Researcher: This site mixes greasy side chains with exposed backbone and charged groups, so a binder must cover the hydrophobic surface without stranding the polar atoms. The target is a TfoX C-terminal domain-containing protein from the Bacteroidota/Chlorobiota group.

Target sequence: MSKKKIKNTALQKIKNLGPVSTIWLNSIDVHTIDDIKKLGPIVIYHMLKAHGYNVNILMVYALQGAIMDCHWNEIPDKLKKEFQKEIKNNSMKFI

Starting antibody Fv: VH: EVQLQQSGAELVRAGSSVKMSCKASGYTFTDHIMNWVKQRPGQGLEWIGYIITSNGRTKYNEKFKGKTTLTVDKSSSTAYMQLRSLTSEDSAVYFCARKAKLFEDGSLNYWGQGTTLTVSS VL: DIQMTQTTSSLSASLGDRVTISCRASQDIYGGLNWYQQKPDGTVKLLIYYANNLASGVPSRFSGSGSGTDYSLTISNLEQEDIATYFCQQLLEDPYTFGGGTKLEIK

Computed backbone of the complex, before any changes:
Amino acid sequence: MSKKKIKNTALQKIKNLGPVSTIWLNSIDVHTIDDIKKLGPIVIYHMLKAHGYNVNILMVYALQGAIMDCHWNEIPDKLKKEFQKEIKNNSMKFI
Amino acid sequence: EVQLQQSGAELVRAGSSVKMSCKASGYTFTDHIMNWVKQRPGQGLEWIGYIITSNGRTKYNEKFKGKTTLTVDKSSSTAYMQLRSLTSEDSAVYFCARKAKLFEDGSLNYWGQGTTLTVSS
Amino acid sequence: DIQMTQTTSSLSASLGDRVTISCRASQDIYGGLNWYQQKPDGTVKLLIYYANNLASGVPSRFSGSGSGTDYSLTISNLEQEDIATYFCQQLLEDPYTFGGGTKLEIK
């Protein structure tokens, strides 16, 4: 069944996302904004890293902005700080 | 081909205002934000702020609030920066810069050629 | 505000050299850092995005590395066209500050 692989264009039209990020998300079976909302930015970030992609905290911001329909620069500062803390703590957990 | 064409050099008197432009071509103007950057001679680069071209919302570096006004004209795909109450400290080259979307091809991160502003006493 | 420090303001090197330009952030920026090249004519272009990703059309002799607060730009096999000033910029939070720049000259 290859129907999952043909709809990457939907993601690249979403704010903060484009052709490259769409290909990366599709490779971990993330195809829709609902998939992004279900998994959340932190889980997706870890899945992308585990898949060998060179992502950083800005991918978390991009995904959260996609959920909120805002530019990633405009995510509330409190939320950015929470993400920073979560990634730092989780990185130490997985060492 | 993405291009950011900035307006020509300005020589202005202290105390006056100046408005410079940045005309975009080769892409959908409203899909990206426009940043502005200051470079004084012998000094580094300073981020002034950005404007969201689709809706006109701005964010300013606190240092430049009250000095700077960013606007856009969507019909001409042009961003503007106005500087007011000019002093010699405002003499610099000013760049507009469009940033690529995150984790996209870096070739989409384009800078204008710069506008040189000279403020005379 | 996050301060970005490039302690070396000027660097002389010979053609073919390997040079490394350093950039330090006042706090962890989680790899949210770009490197820019400004040619003597004033034109600016992106070299490296997000610490270690080579921008399209940039020669492979350029590379970026680092994490946390410490980042580096490396130019292997220095060429005449690499005469420029190199700036880092943090992307983590506004104001999106730049380093002071490192001017690279051929001796």

Modeller: All structures and binding changes here are computed, not measured. Numbering is sequential along each chain. HC and LC mark antibody heavy- and light-chain residues; unmarked residues are the target's. Each candidate is compared with the reference, the best design so far.

Researcher: I only have budget for predicted improvements. Does HC D105M with LC Y30Q qualify?

Modeller: It doesn't; predicted binding falls sharply, and no reliable pose emerges. HC Asp105 only grazes Val20 in the reference, whereas LC Tyr30 rests on Ile57 and Gln84, so losing that ring may be the larger cost.

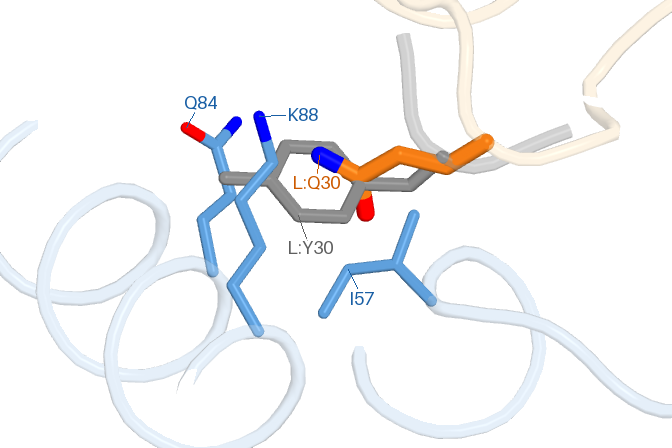
LC Y30Q near Ile57, Gln84 and Lys88, with the old side chain gray, the new one orange and target residues blue. These views use one predicted model apiece and draw its polar contacts as dashes; the discussion ignores those that don't recur across predictions.

Researcher: Does HC R57I with LC L91V leave binding intact?

Modeller: No, it impairs predicted binding, and the pose is uncertain. HC Arg57 has no stable contact to lose, but LC Leu91 touches Leu58, which a shorter valine might miss.

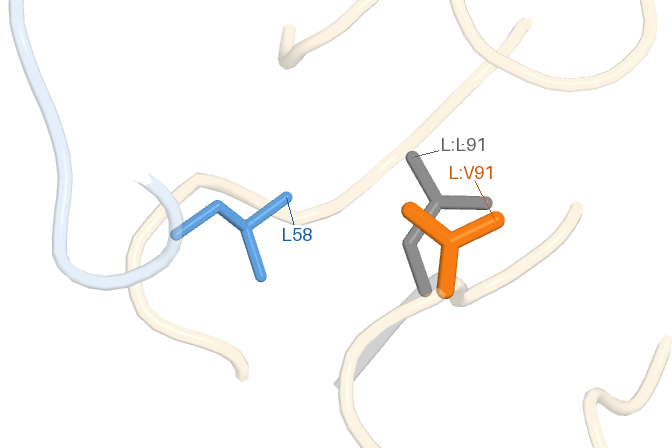
LC L91V beside Leu58.

Researcher: Is the candidate with LC G32Y and LC Y50M stronger or weaker than the reference?

Modeller: Weaker, the model predicts, without settling on a pose. LC Gly32 skims Asn56 and Leu58, perhaps leaving no room for a ring, while methionine replaces the LC Tyr50 ring lying on Leu58.

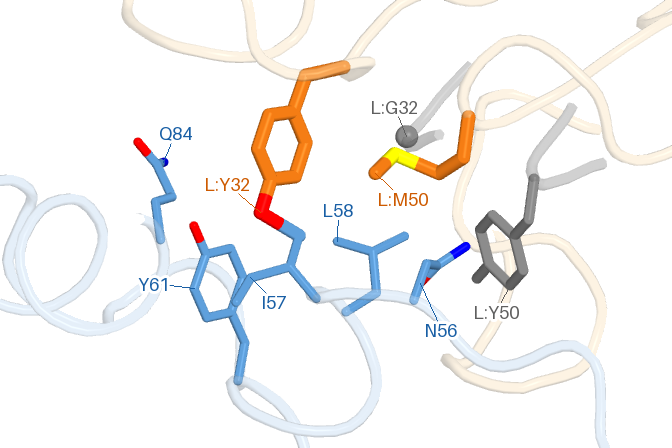
LC G32Y and LC Y50M near Asn56, Ile57 and Leu58.

Researcher: Judge HC L102V, HC E104K and LC G32H together: does binding drop?

Modeller: Yes, predicted binding drops steeply, with no dependable pose. In the reference, HC Leu102 contacts Leu58, Ala62 and Trp72, and HC Glu104 hydrogen-bonds to the backbone of Gly18, Val20 and Ser21. Backbone amides at a helix start suit a carboxylate, making lysine a likely culprit.

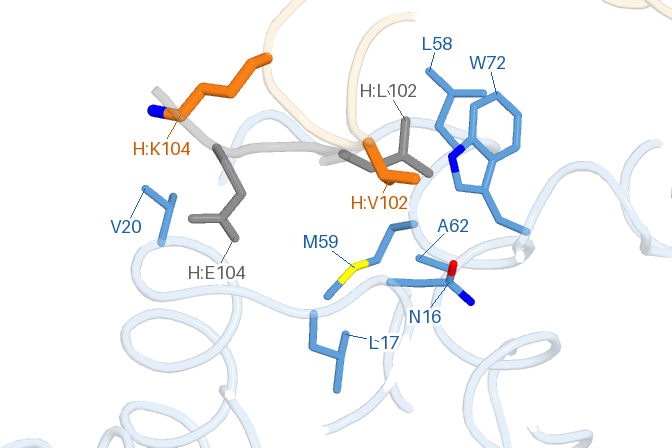
HC L102V and HC E104K near Leu17, Val20, Leu58 and Trp72.

Researcher: Does LC Y96F earn a place in my budget?

Modeller: It does; predicted binding rises greatly, making this the reference. The CDR-L3 ring gives up its hydrogen bond to Asn73 and lies against Trp72 and Asn73, while HC Tyr50 and LC Asp94 now bond to Asn73. Removing the hydroxyl seemingly improves packing without leaving Asn73 unpartnered.

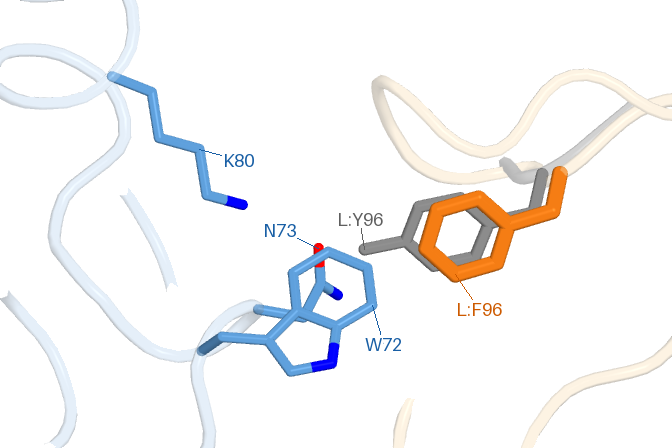
LC Y96F beside Trp72 and Asn73.

Researcher: Does binding survive HC R57E, HC E104T and LC F96S?

Modeller: No, the predicted damage is severe, and the pose is unresolved. These remove the carboxylate of HC Glu104 and the ring of LC Phe96, and reverse the charge of HC Arg57, which in this reference forms a salt bridge with Glu74.

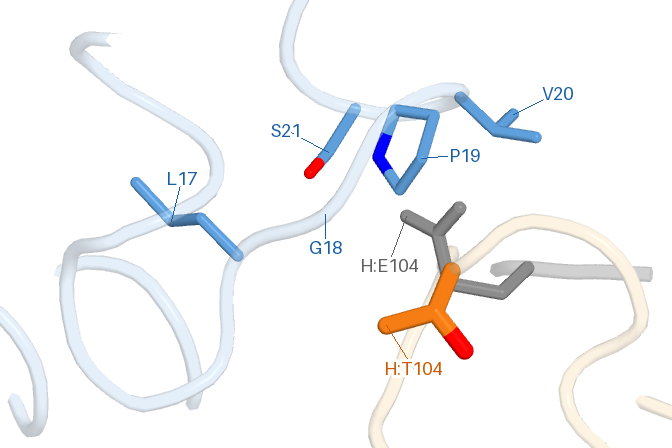
HC E104T near Gly18, Val20 and Ser21.

Researcher: Which describes HC Y50N with LC Y50E, stronger or weaker?

Modeller: Much weaker, by prediction. HC Asn50 keeps the hydrogen bond to Asn73 but loses the packing, and LC Glu50 merely brushes Leu58. Polar replacements apparently cannot supply the surface these rings cover.

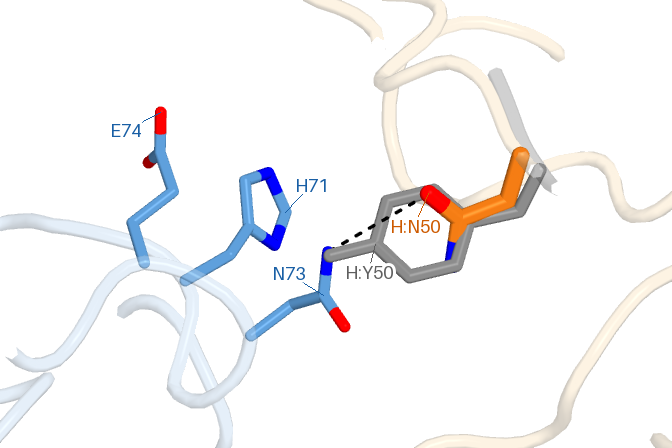
HC Y50N near His71, Asn73 and Glu74.

Researcher: Does binding drop with HC R57K and LC L92Y?

Modeller: Yes, the modelled drop is large, with no trustworthy pose. Lysine keeps the charge but may pair less well with Glu74. LC Leu92 sits lightly against Ile57, Tyr61 and Gln84, where tyrosine might be crowded.

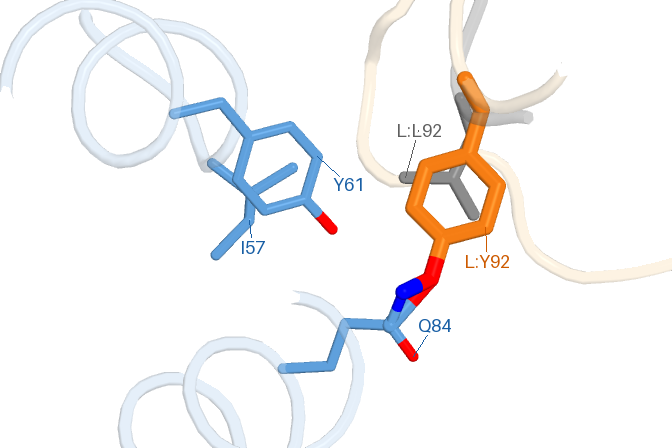
LC L92Y near Ile57, Tyr61 and Gln84.

Researcher: Is LC Y30F with LC E93Q worth funding?

Modeller: Yes, predicted binding goes up, and both mutations enter the reference. LC Phe30 keeps Ile57, Gln84 and Lys88 and adds Ile87, a plausible gain for a greasier ring. LC Gln93 gives up a salt bridge with Lys81, which thus seems dispensable. Neither mutation is tested alone.

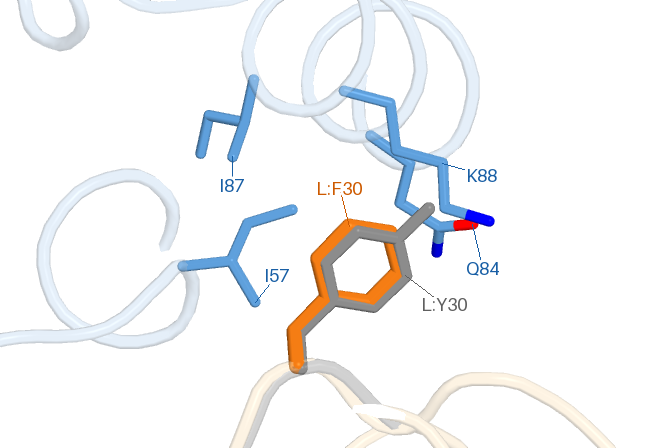
LC Y30F among Ile57, Gln84, Ile87 and Lys88.

Researcher: Do LC L91F and LC F96V leave binding intact?

Modeller: No, predicted binding suffers badly, and the placement is unclear. Phenylalanine adds bulk where LC Leu91 now grazes Leu58 and Trp72, while valine probably cannot cover Trp72 and Asn73 as LC Phe96 does.

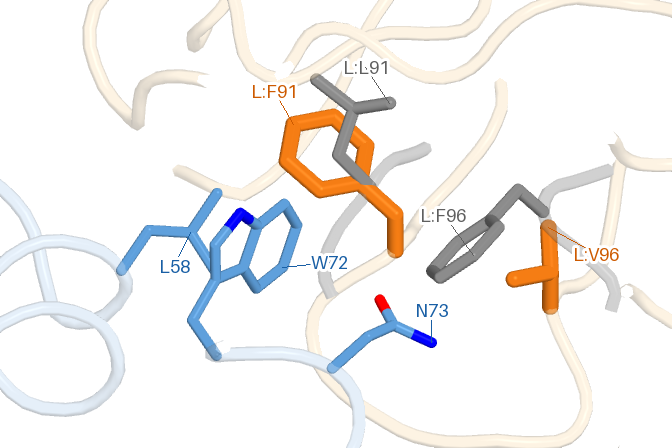
LC L91F and LC F96V near Leu58, Trp72 and Asn73.

Researcher: Stronger or weaker with LC F30D, LC N52L and LC Q93L?

Modeller: Far weaker in the model. LC Asp30 abandons the Ile57 and Ile87 patch for Asn56, and LC Leu52 loses the hydrogen bond to Asn54. LC position 93 stays out of steady contact, so the other mutations probably matter more.

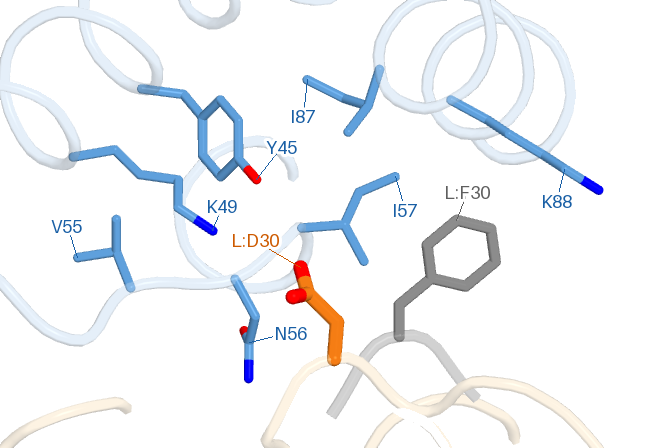
LC F30D near Asn56, Ile57, Ile87 and Lys88.

Researcher: Judge HC Y50D, HC L102E and LC F96L: does binding fall?

Modeller: Yes, predicted binding falls heavily, and the pose shifts. HC Asp50 still bonds to Asn73 but no longer packs there, HC Glu102 leaves Leu58 and Trp72 for Gly18, and LC Leu96 makes no lasting contact. Uncovering Trp72 and Asn73 may explain it.

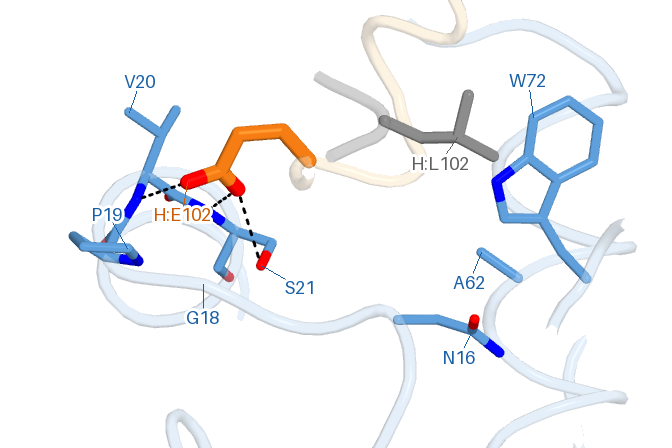
HC L102E near Gly18, Ala62 and Trp72.

Researcher: Does HC K101N qualify for my budget?

Modeller: It doesn't; predicted binding goes down. HC Asn101 touches Asn16 and Leu17 but loses lysine's hydrogen bond to the Leu17 backbone. HC Phe103 also loses Val55 and Asn56, and HC Glu104 its bond to Gly18, suggesting a wider disturbance of CDR-H3.

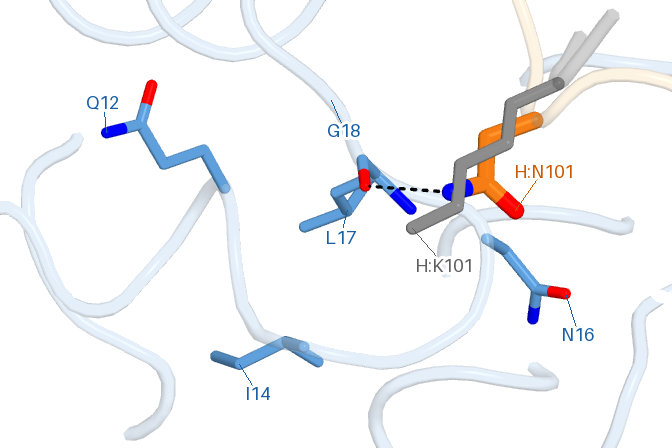
HC K101N beside Asn16, Leu17 and Gly18.

Researcher: Is binding preserved with HC L102R, HC D105S and LC G31A?

Modeller: No, it is predicted to be greatly impaired, with no convincing pose. Arginine brings charge to where HC Leu102 meets Leu58 and Trp72, and alanine might disturb the backbone bond from LC Gly31 to Asn56. HC Asp105 has no stable contact, so contacts cannot explain its part.

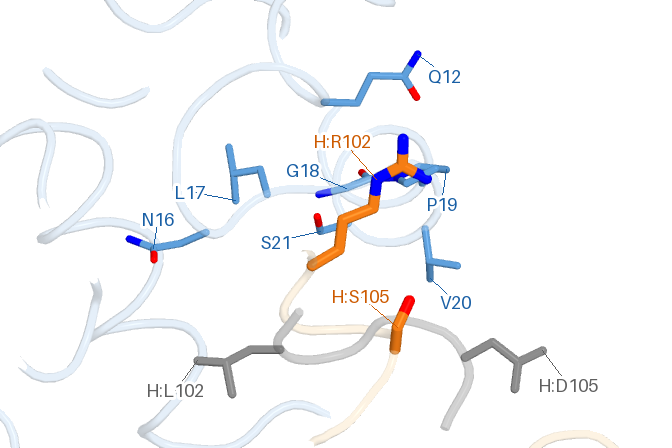
HC L102R and HC D105S, laid onto the reference pose, near Asn16, Leu17 and Val20.

Researcher: Does LC F96P make a stronger binder or a weaker one?

Modeller: A much weaker one, as modelled. Proline loses Trp72 and Asn73, and the bond from HC Tyr50 to Asn73 goes too. As a lone mutation, it points to the value of the aromatic ring, though proline may also distort the loop.

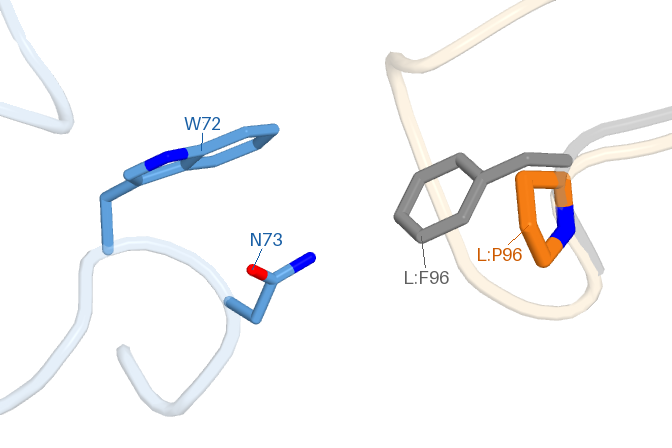
LC F96P beside Trp72 and Asn73.

Researcher: Judge HC L102S, HC F103Y and LC G32A: does binding drop?

Modeller: No, predicted binding climbs, and this becomes the reference. HC Tyr103 keeps the contacts with Trp24, Val55, Asn56, Leu58 and Met59, adding hydrogen bonds to Asn56 and the Asn16 backbone. HC Ser102 trades Leu58 and Trp72 for Leu17, while LC Ala32 now meets Leu58, perhaps compensating. The gain comes despite HC Lys101 losing its Leu17 bond, and no mutation can be credited individually.

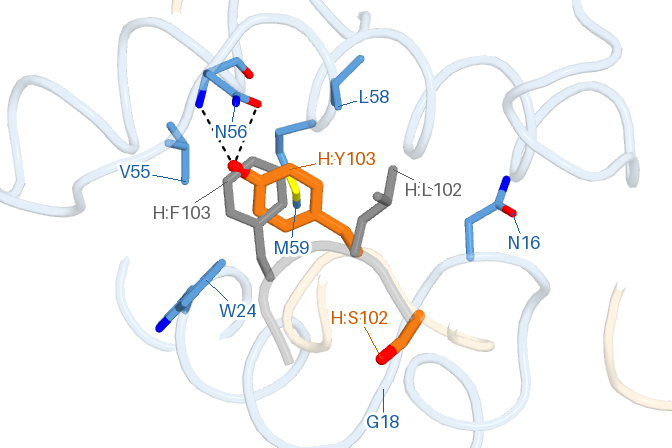
HC F103Y and HC L102S near Asn16, Trp24, Asn56, Leu58 and Met59.

Researcher: Should I spend on HC E104D with LC Y50V and LC L91I?

Modeller: No, predicted binding declines sharply. HC Asp104 keeps glutamate's hydrogen bonds and LC Ile91 still touches Leu58, but LC Val50 leaves Leu58 for Asn56. That lost ring is a suspect, though HC Tyr103 also slips off Val55.

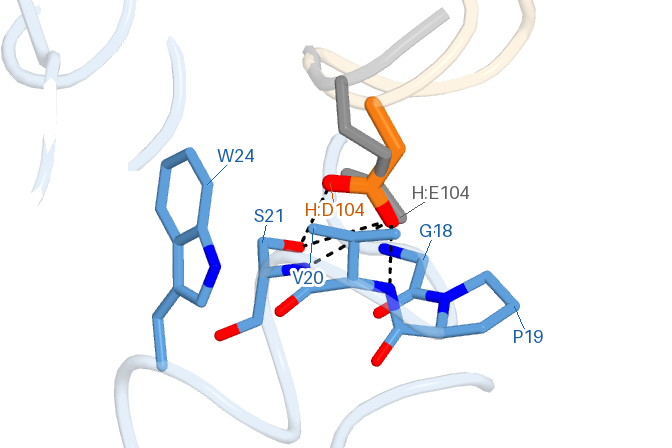
HC E104D beside Gly18, Val20 and Ser21.

Researcher: Do LC F30R and LC Y50F leave binding intact?

Modeller: No, the predicted loss is large. LC Phe50 still covers Leu58. LC Arg30 keeps Ile57 and bonds to the Gln84 backbone but loses Ile87 and Lys88, probably a poor trade. HC Tyr50 also loses its contacts with Glu74.

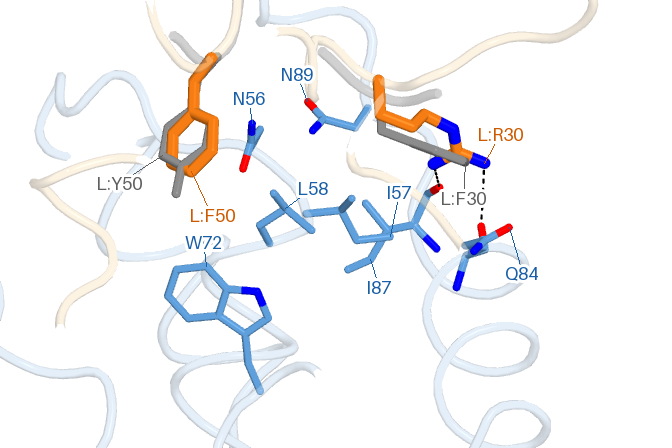
LC F30R and LC Y50F near Ile57, Leu58, Gln84 and Ile87.

Researcher: Which design is best overall?

Modeller: The one carrying HC L102S and F103Y with LC Y30F, G32A, E93Q and Y96F. Its modelled interface is confident, and its predicted binding far exceeds the start's.

Final sequence: VH: EVQLQQSGAELVRAGSSVKMSCKASGYTFTDHIMNWVKQRPGQGLEWIGYIITSNGRTKYNEKFKGKTTLTVDKSSSTAYMQLRSLTSEDSAVYFCARKAKSYEDGSLNYWGQGTTLTVSS VL: DIQMTQTTSSLSASLGDRVTISCRASQDIFGALNWYQQKPDGTVKLLIYYANNLASGVPSRFSGSGSGTDYSLTISNLEQEDIATYFCQQLLQDPFTFGGGTKLEIK

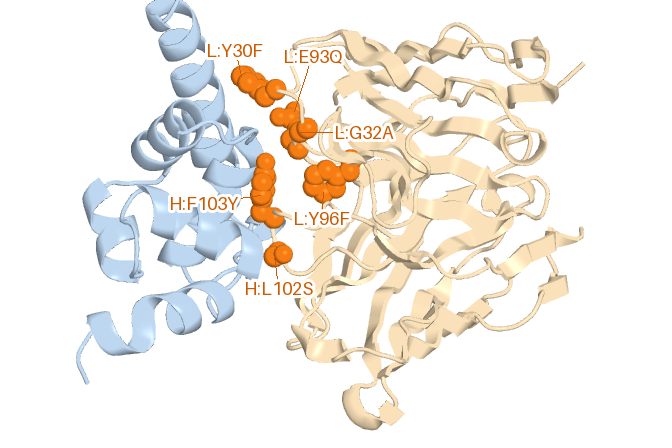
The final complex, with the target pale blue, the binder pale orange and changed side chains as orange spheres.

Researcher: What does this target want from a binder?

Modeller: The predictions favor aromatic rings, with hydroxyls in selected places. Phenylalanine suits LC 96 against Asn73, the clearest single-mutation gain, and LC 30 against Ile57 and Ile87. Tyrosine suits HC 103 between Trp24 and Asn56, HC 50 at Asn73 and Glu74, and LC 50 on Leu58.

They also favor keeping HC Glu104 at the Gly18 to Ser21 backbone, HC Arg57 opposite Glu74, and HC Lys101. Small residues fit LC 32 and, as serine, HC 102. They disfavor non-aromatic replacements for the rings, charge at LC 30 or HC 102, and added bulk at LC 91 or LC 92 or a ring at LC 32. Most of these preferences come from combined mutations, so they remain inferences.